# Substitutions in an antibody Fv against ribosomal protein uS17

Target, small ribosomal subunit protein uS17: MNKNEKMVRSLMGTVVSNKMNDTVVVRVERRVKHPKYGKFIKRSTKIHAHDKGNEGQIGDIVTIRECRPISKTKSWTLVKINERAEKVE

Starting Fv: VH: EVQLVQSGAEVKKPGSSVKVSCKASGGTFSSSIISWVRQAPGQGLEWMGVITVKLGNTNYAQKFQGRVTITADESTSTAYMELSSLRSEDTAVYYCARFNRSGATLDYWGQGTLVTVSS VL: NFMLTQPHSVSESPGKTVTISCTRSSGDIGSVYIQWYQQRPGSAPTTVIYEDNKRPSGVPDRFSGSIDSSSNSASLTISGLKTEDEADYYCQSLDDDGLNDVFGGGTKLTVL

Folding the sequences together gives this model.
């Protein structure tokens, strides 16, 4: 970590794509109120995060944080790989 | 300005659940990051969990994982904390608090909700 | 996964200066922002210092915050102590993952 960087509020999710250069797509779970039934249900949101060096692999549990926009769809960055996916042959 | 108004005090029996509400007024609720912190009588502040309202994402302290559920309803600008399987040691004042833009500092605190767990 | 440790109590006379410490058990204190909250009896906490050393509007400049890398600690300093400063004080930061909040155990300040 850069010695001038301080930790800010972050999110945890699962990498679902790493096809793009320096980018991972991370699925983040959320709870929303169902419009018809009124109780909370689980949904997910996909977030594009900057991954310098393409370190994230599909299935990895990662931490991402909000940053200044890098592009229209990329205003998040990969901070940490919390758990590596199981090896897939 | 931002105000957080919590639901009233509750008396609960062991084994039951409690759901505390935290209604926000002023500011933009959808961009809020809201933490729940409790304080047992004569004790310090204990973090329970947080919700990022915009994304609906939550994180819970390990101690409460499996017993706590934090939700938000944007249509009413209200966050909720539900704690299940209550025990006498869950007797505490429960606070909701809103983080600043970076999510690091609790800028606004609710007035607190006393939950008493007794037979 | 670290703790923030505060003294249980401190006391000092009106008009004097007191310092309350907040020591991080592992990792570098410089990698997180430290906040300080004041809680008077029967009241919700209020922020007196955020982002290590910044004061919210309305907090007197006699409240100051600092970081000491050599002792791996943060400090809240209150100069010109007033009887109204008698309260519990808590430090807080994010954890190393930015996911959880970490609170110190709290310090009771007595002004005698």

The site centred on a target loop, K6 to S10, and the adjoining strand residues L11 and M12, with V28, W76 and K80 among the other contacts. Binder residues carry H: for the heavy chain or L: for the light chain and are numbered sequentially along each; target residues have no prefix. All structures and binding changes here were predicted computationally, not observed in experiments. Each mutant was made from, and compared with, the incumbent, meaning the best design up to that point.

## CDR-L3 along R9 to M12

The first mutant changed D to Q at position L:101, where the aspartate formed a salt bridge with R9. It was a far poorer predicted binder. The Fv could no longer be placed reliably on the target, suggesting that a neutral amide could not replace the negative charge facing the arginine.

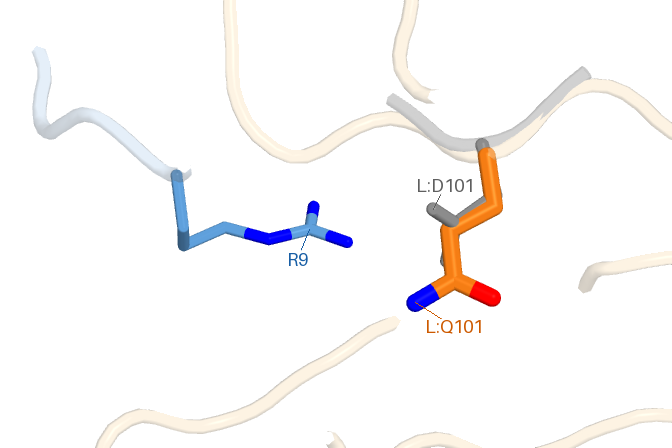
D to Q at position L:101 beside R9, with the old side chain gray, the new one orange and the target blue. Only one of the repeated predictions is pictured each time, with dashes for its possible hydrogen bonds; the text counts only contacts that most of the models share.

Next came L to D at position L:99. The leucine lay against S10, L11, M12 and T63 and made a backbone hydrogen bond to R9. This substitution was expected to reduce affinity sharply. No dependable binding geometry emerged, plausibly because burying a carboxylate beside L11 and M12 was costly.

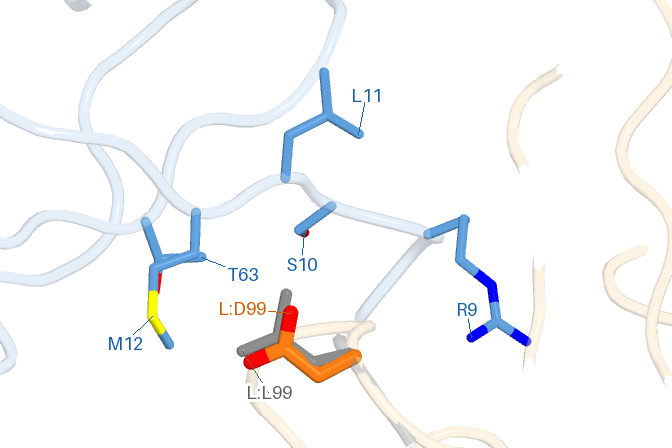
L to D at position L:99, shown with R9, S10, L11, M12 and T63.

## Around L11 and V28

N to I at position H:57 replaced a CDR-H2 asparagine resting on L11 and V28. The mutant was predicted to bind more tightly and became the incumbent. Isoleucine met the same two residues and probably suited their nonpolar surface better than an amide did. Elsewhere, L:D97 gained contact with M12, while H:L55 lost L11, L:L99 lost S10, and L:G30 lost its hydrogen bond to K6.

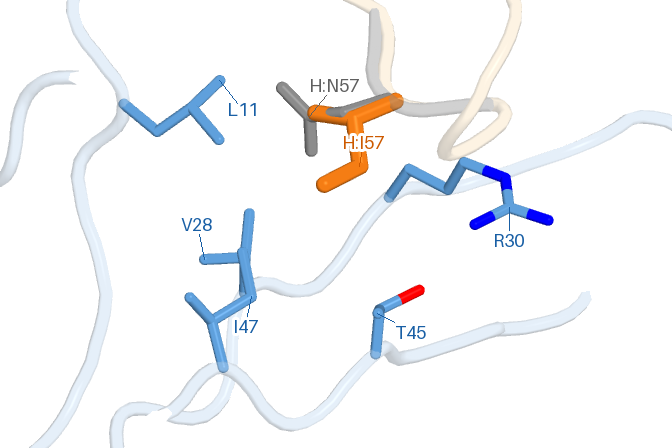
N to I at position H:57 among L11, V28, R30, T45 and I47.

L to I at position L:99 revisited the leucine, which still touched L11 and M12 and bonded to R9. Predicted affinity was essentially unchanged, and leucine stayed. Isoleucine kept those contacts and added S10, while H:E82 formed a salt bridge with K33. The position seemed to accept either aliphatic shape.

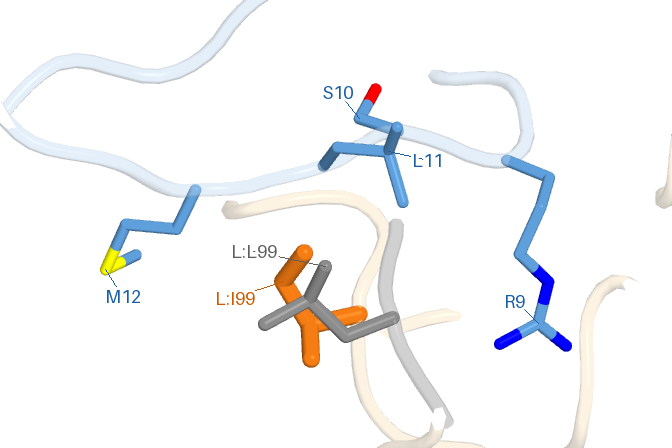
L to I at position L:99 alongside R9, S10, L11 and M12.

G to Q at position H:56 added a side chain where glycine only grazed R30. Expected binding remained about level, so the substitution was not kept. Glutamine made similarly marginal contact and apparently had little to offer, although neighbouring H:I57 now reached R30.

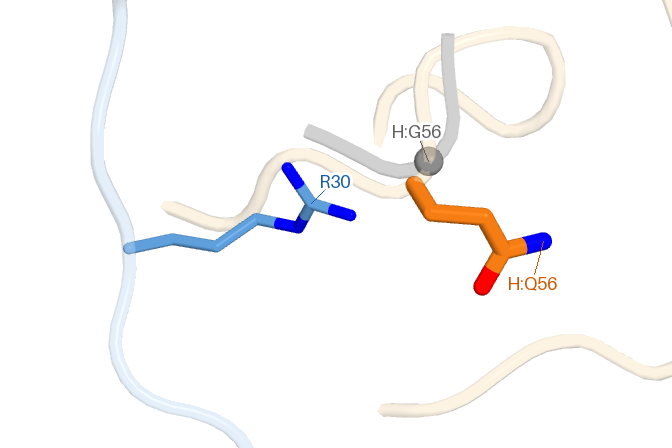
G to Q at position H:56 near R30.

## The surroundings of R9 and the W76 patch

In CDR-H3, F to L at position H:99 removed an aromatic ring lying against R9. The result was a better predicted binder and was carried forward. Leucine itself scarcely reached R9, but H:S102 now contacted V8, and both H:S102 and H:G103 made backbone hydrogen bonds to R9. The smaller side chain may have let the loop settle against the target.

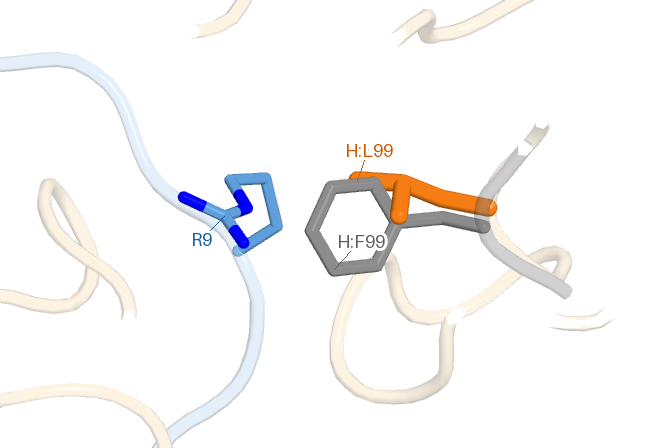
F to L at position H:99 beside R9.

On this background, L to D at position L:99 again replaced the light-chain leucine that touched L11 and M12 and bonded to R9. The mutant was predicted to bind much more weakly. As before, it had no reliable placement, consistent with a need for nonpolar character here.

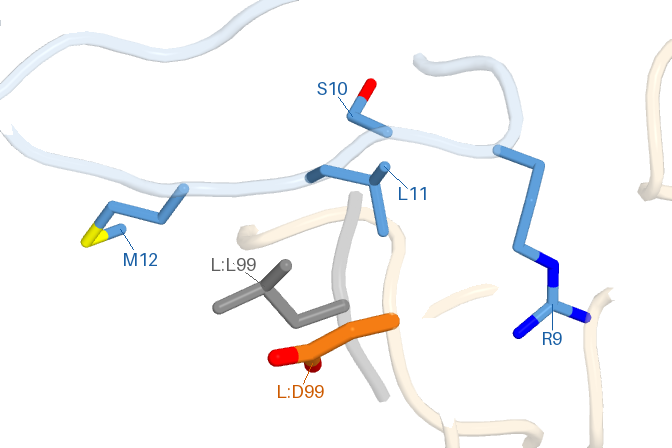
L to D at position L:99, shown with R9, S10, L11 and M12.

One mutant combined L to V at position H:55 with N to Y at position L:100. The leucine contacted W76, and the asparagine lay at the fringe of R9. Together they were expected to enhance affinity, and both entered the incumbent. Valine retained W76, tyrosine remained peripheral to R9, and H:I33 came back into contact with R9. These modest changes did not clearly explain the gain, and neither substitution was tested alone.

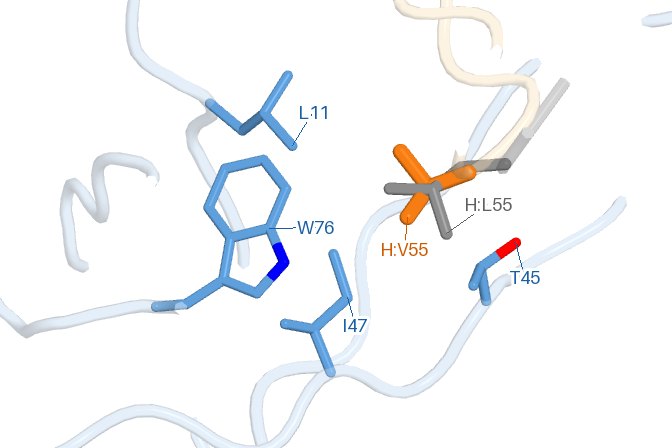
L to V at position H:55 among L11, T45, I47 and W76.

G to T at position H:103 altered a glycine with a backbone hydrogen bond to R9. This made a much poorer predicted binder. Threonine held no stable target contact, H:S102 lost V8 and R9, and L:L94 lost M7. New contacts from H:I57 to R30 and H:R101 to E66 did not compensate. The loop probably depended on glycine's small size or backbone freedom.

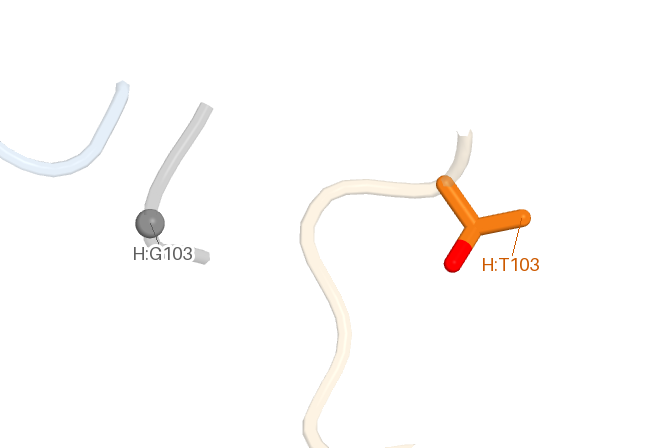
A close view of G to T at position H:103.

K to I at position H:54 was paired with L to I at position L:94. The lysine made a salt bridge with E66 and a hydrogen bond to S75, while the leucine lay along M7, V8 and R9. The pair was expected to reduce affinity and was set aside. H:I54 found no steady partner, whereas L:I94 kept the leucine's contacts. H:S102 lost V8 and H:G103 lost R9, though H:I57 gained R30 and L:Y33 gained V8. Losing the lysine's polar interactions was a plausible cause, but the two effects could not be separated.

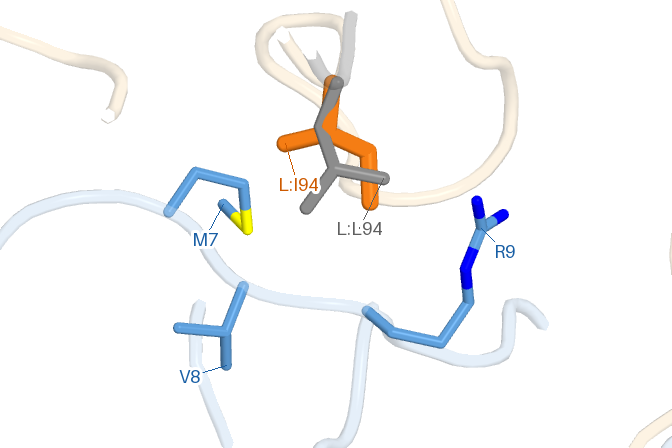
L to I at position L:94 beside M7, V8 and R9.

G to Q at position H:103 came with D to M at position L:95. The glycine bonded to R9, and the aspartate only brushed M7. The mutant was predicted to bind far more weakly. Glutamine had no lasting contact, methionine stayed marginal to M7, H:I33 lost R9, and H:S102 lost both V8 and R9. The resemblance to the threonine mutant pointed to the missing glycine, without excluding an effect of methionine.

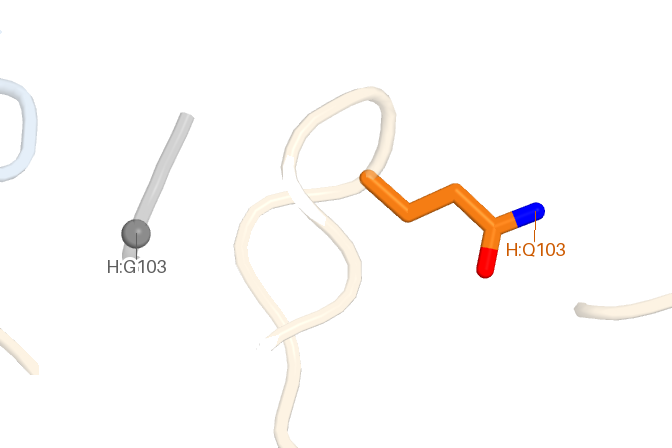
A close view of G to Q at position H:103.

## Along the K6 to S10 loop

G to Y at position L:98 replaced a glycine whose backbone was hydrogen-bonded to that of S10. The substitution was expected to reduce affinity greatly. The complex could not be modelled with confidence, perhaps because such close backbone pairing left no room for a ring.

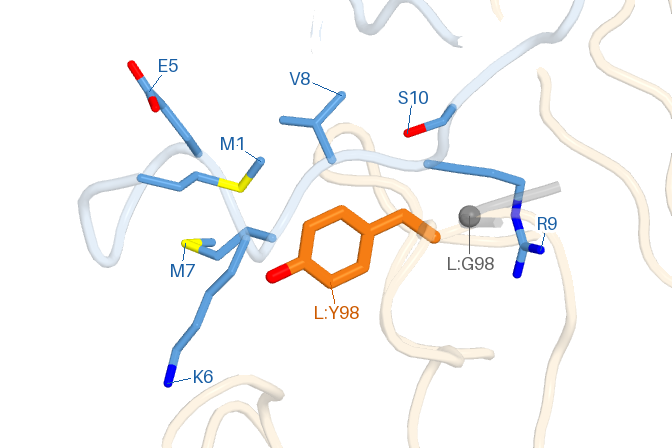
G to Y at position L:98, shown with M1 and E5 through S10.

In CDR-L1, S to K at position L:31 changed a residue paired backbone to backbone with M7. The mutant was a comparable predicted binder, and serine was retained. Lysine made the same bond, which presumably depended little on the side chain.

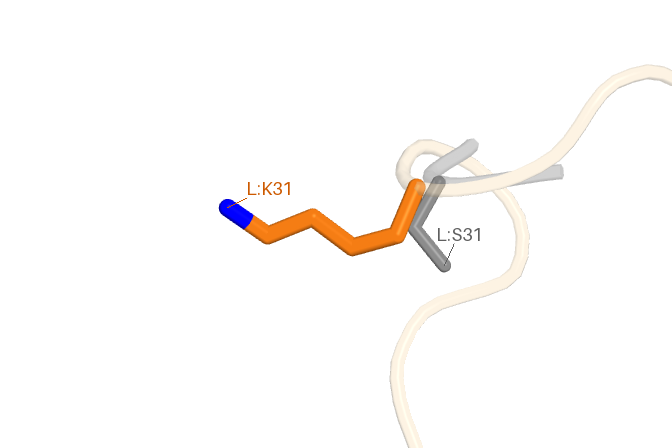
A close view of S to K at position L:31.

D to E at position L:101 lengthened the acid that formed a salt bridge with R9. Predicted binding was far weaker. The bridge survived, but H:S102 lost V8, H:G103 lost R9, and L:L94 lost M7. Taken with the glutamine mutant, this suggested that both charge and reach mattered, with the extra methylene disturbing the fit around R9.

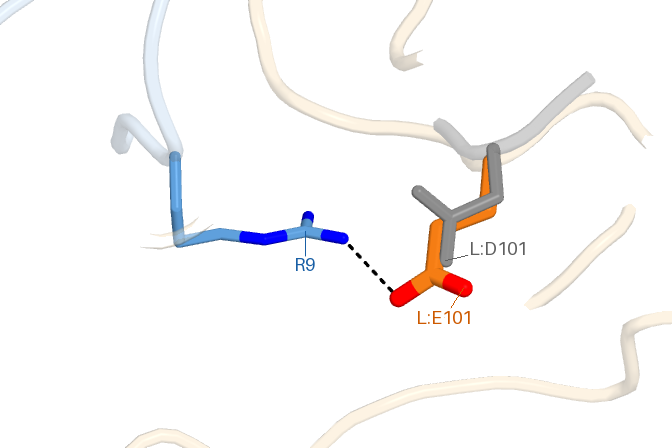
D to E at position L:101 beside R9.

S to Y at position H:102 was combined with Y to D at position L:33. The serine touched V8 and paired with the backbone of R9, while the light-chain tyrosine rested on K6. This was a far poorer predicted binder. H:Y102 only skimmed V8, E66 and R68 and lacked the R9 bond. L:D33 kept contact with K6 and added a salt bridge, and L:G30 also bonded to K6. Bulk in CDR-H3 may have outweighed those additions, although neither substitution was isolated.

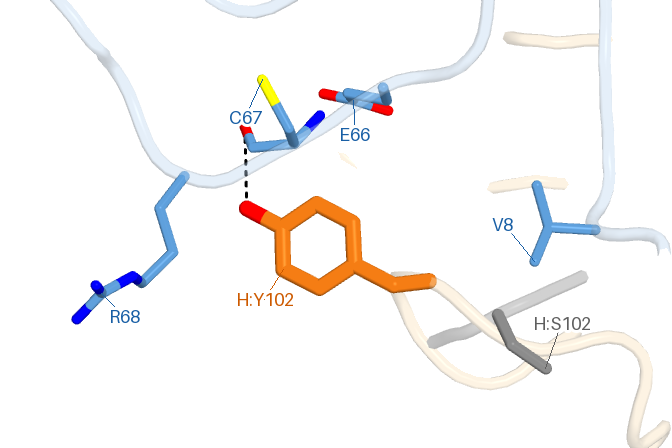
S to Y at position H:102 among V8, E66, C67 and R68.

## The whole interface

Best design of the series: VH: EVQLVQSGAEVKKPGSSVKVSCKASGGTFSSSIISWVRQAPGQGLEWMGVITVKVGITNYAQKFQGRVTITADESTSTAYMELSSLRSEDTAVYYCARLNRSGATLDYWGQGTLVTVSS VL: NFMLTQPHSVSESPGKTVTISCTRSSGDIGSVYIQWYQQRPGSAPTTVIYEDNKRPSGVPDRFSGSIDSSSNSASLTISGLKTEDEADYYCQSLDDDGLYDVFGGGTKLTVL

It carried L to V at position H:55, N to I at position H:57, F to L at position H:99 and N to Y at position L:100. It was predicted to bind much more tightly than the starting Fv, with moderate confidence in the modelled interface.

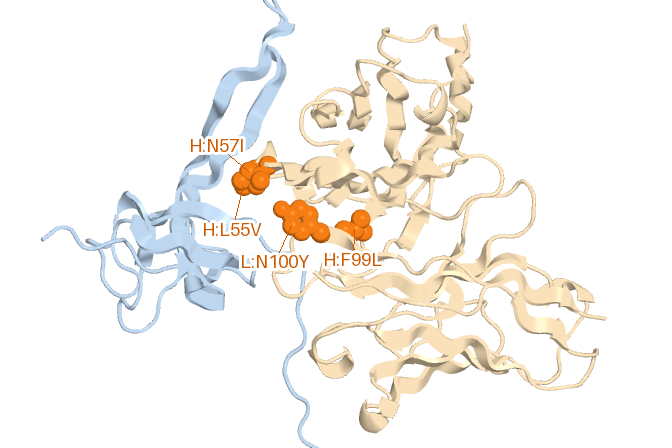
The final complex, with the target pale blue, the binder pale orange and side chains that differ from the start as orange spheres.

The predictions favoured a binder that followed the target's K6 to S10 loop closely, using backbone hydrogen bonds from L:31, L:32, L:98, L:99, H:102 and H:103. Around R9, they preferred the short acid aspartate at L:101, leucine over phenylalanine at H:99, and glycine at H:103 and L:98. The nonpolar surface of L11, M12 and V28 was best matched by isoleucine at H:57 and leucine or isoleucine at L:99.

Support for lysine at H:54 opposite E66, a small residue at H:102, and valine at H:55 with tyrosine at L:100 came only from paired substitutions. The clearest changes to avoid were placing an acid at L:99, neutralising or lengthening the acid at L:101, and adding bulk at the glycines bonded to R9 and S10.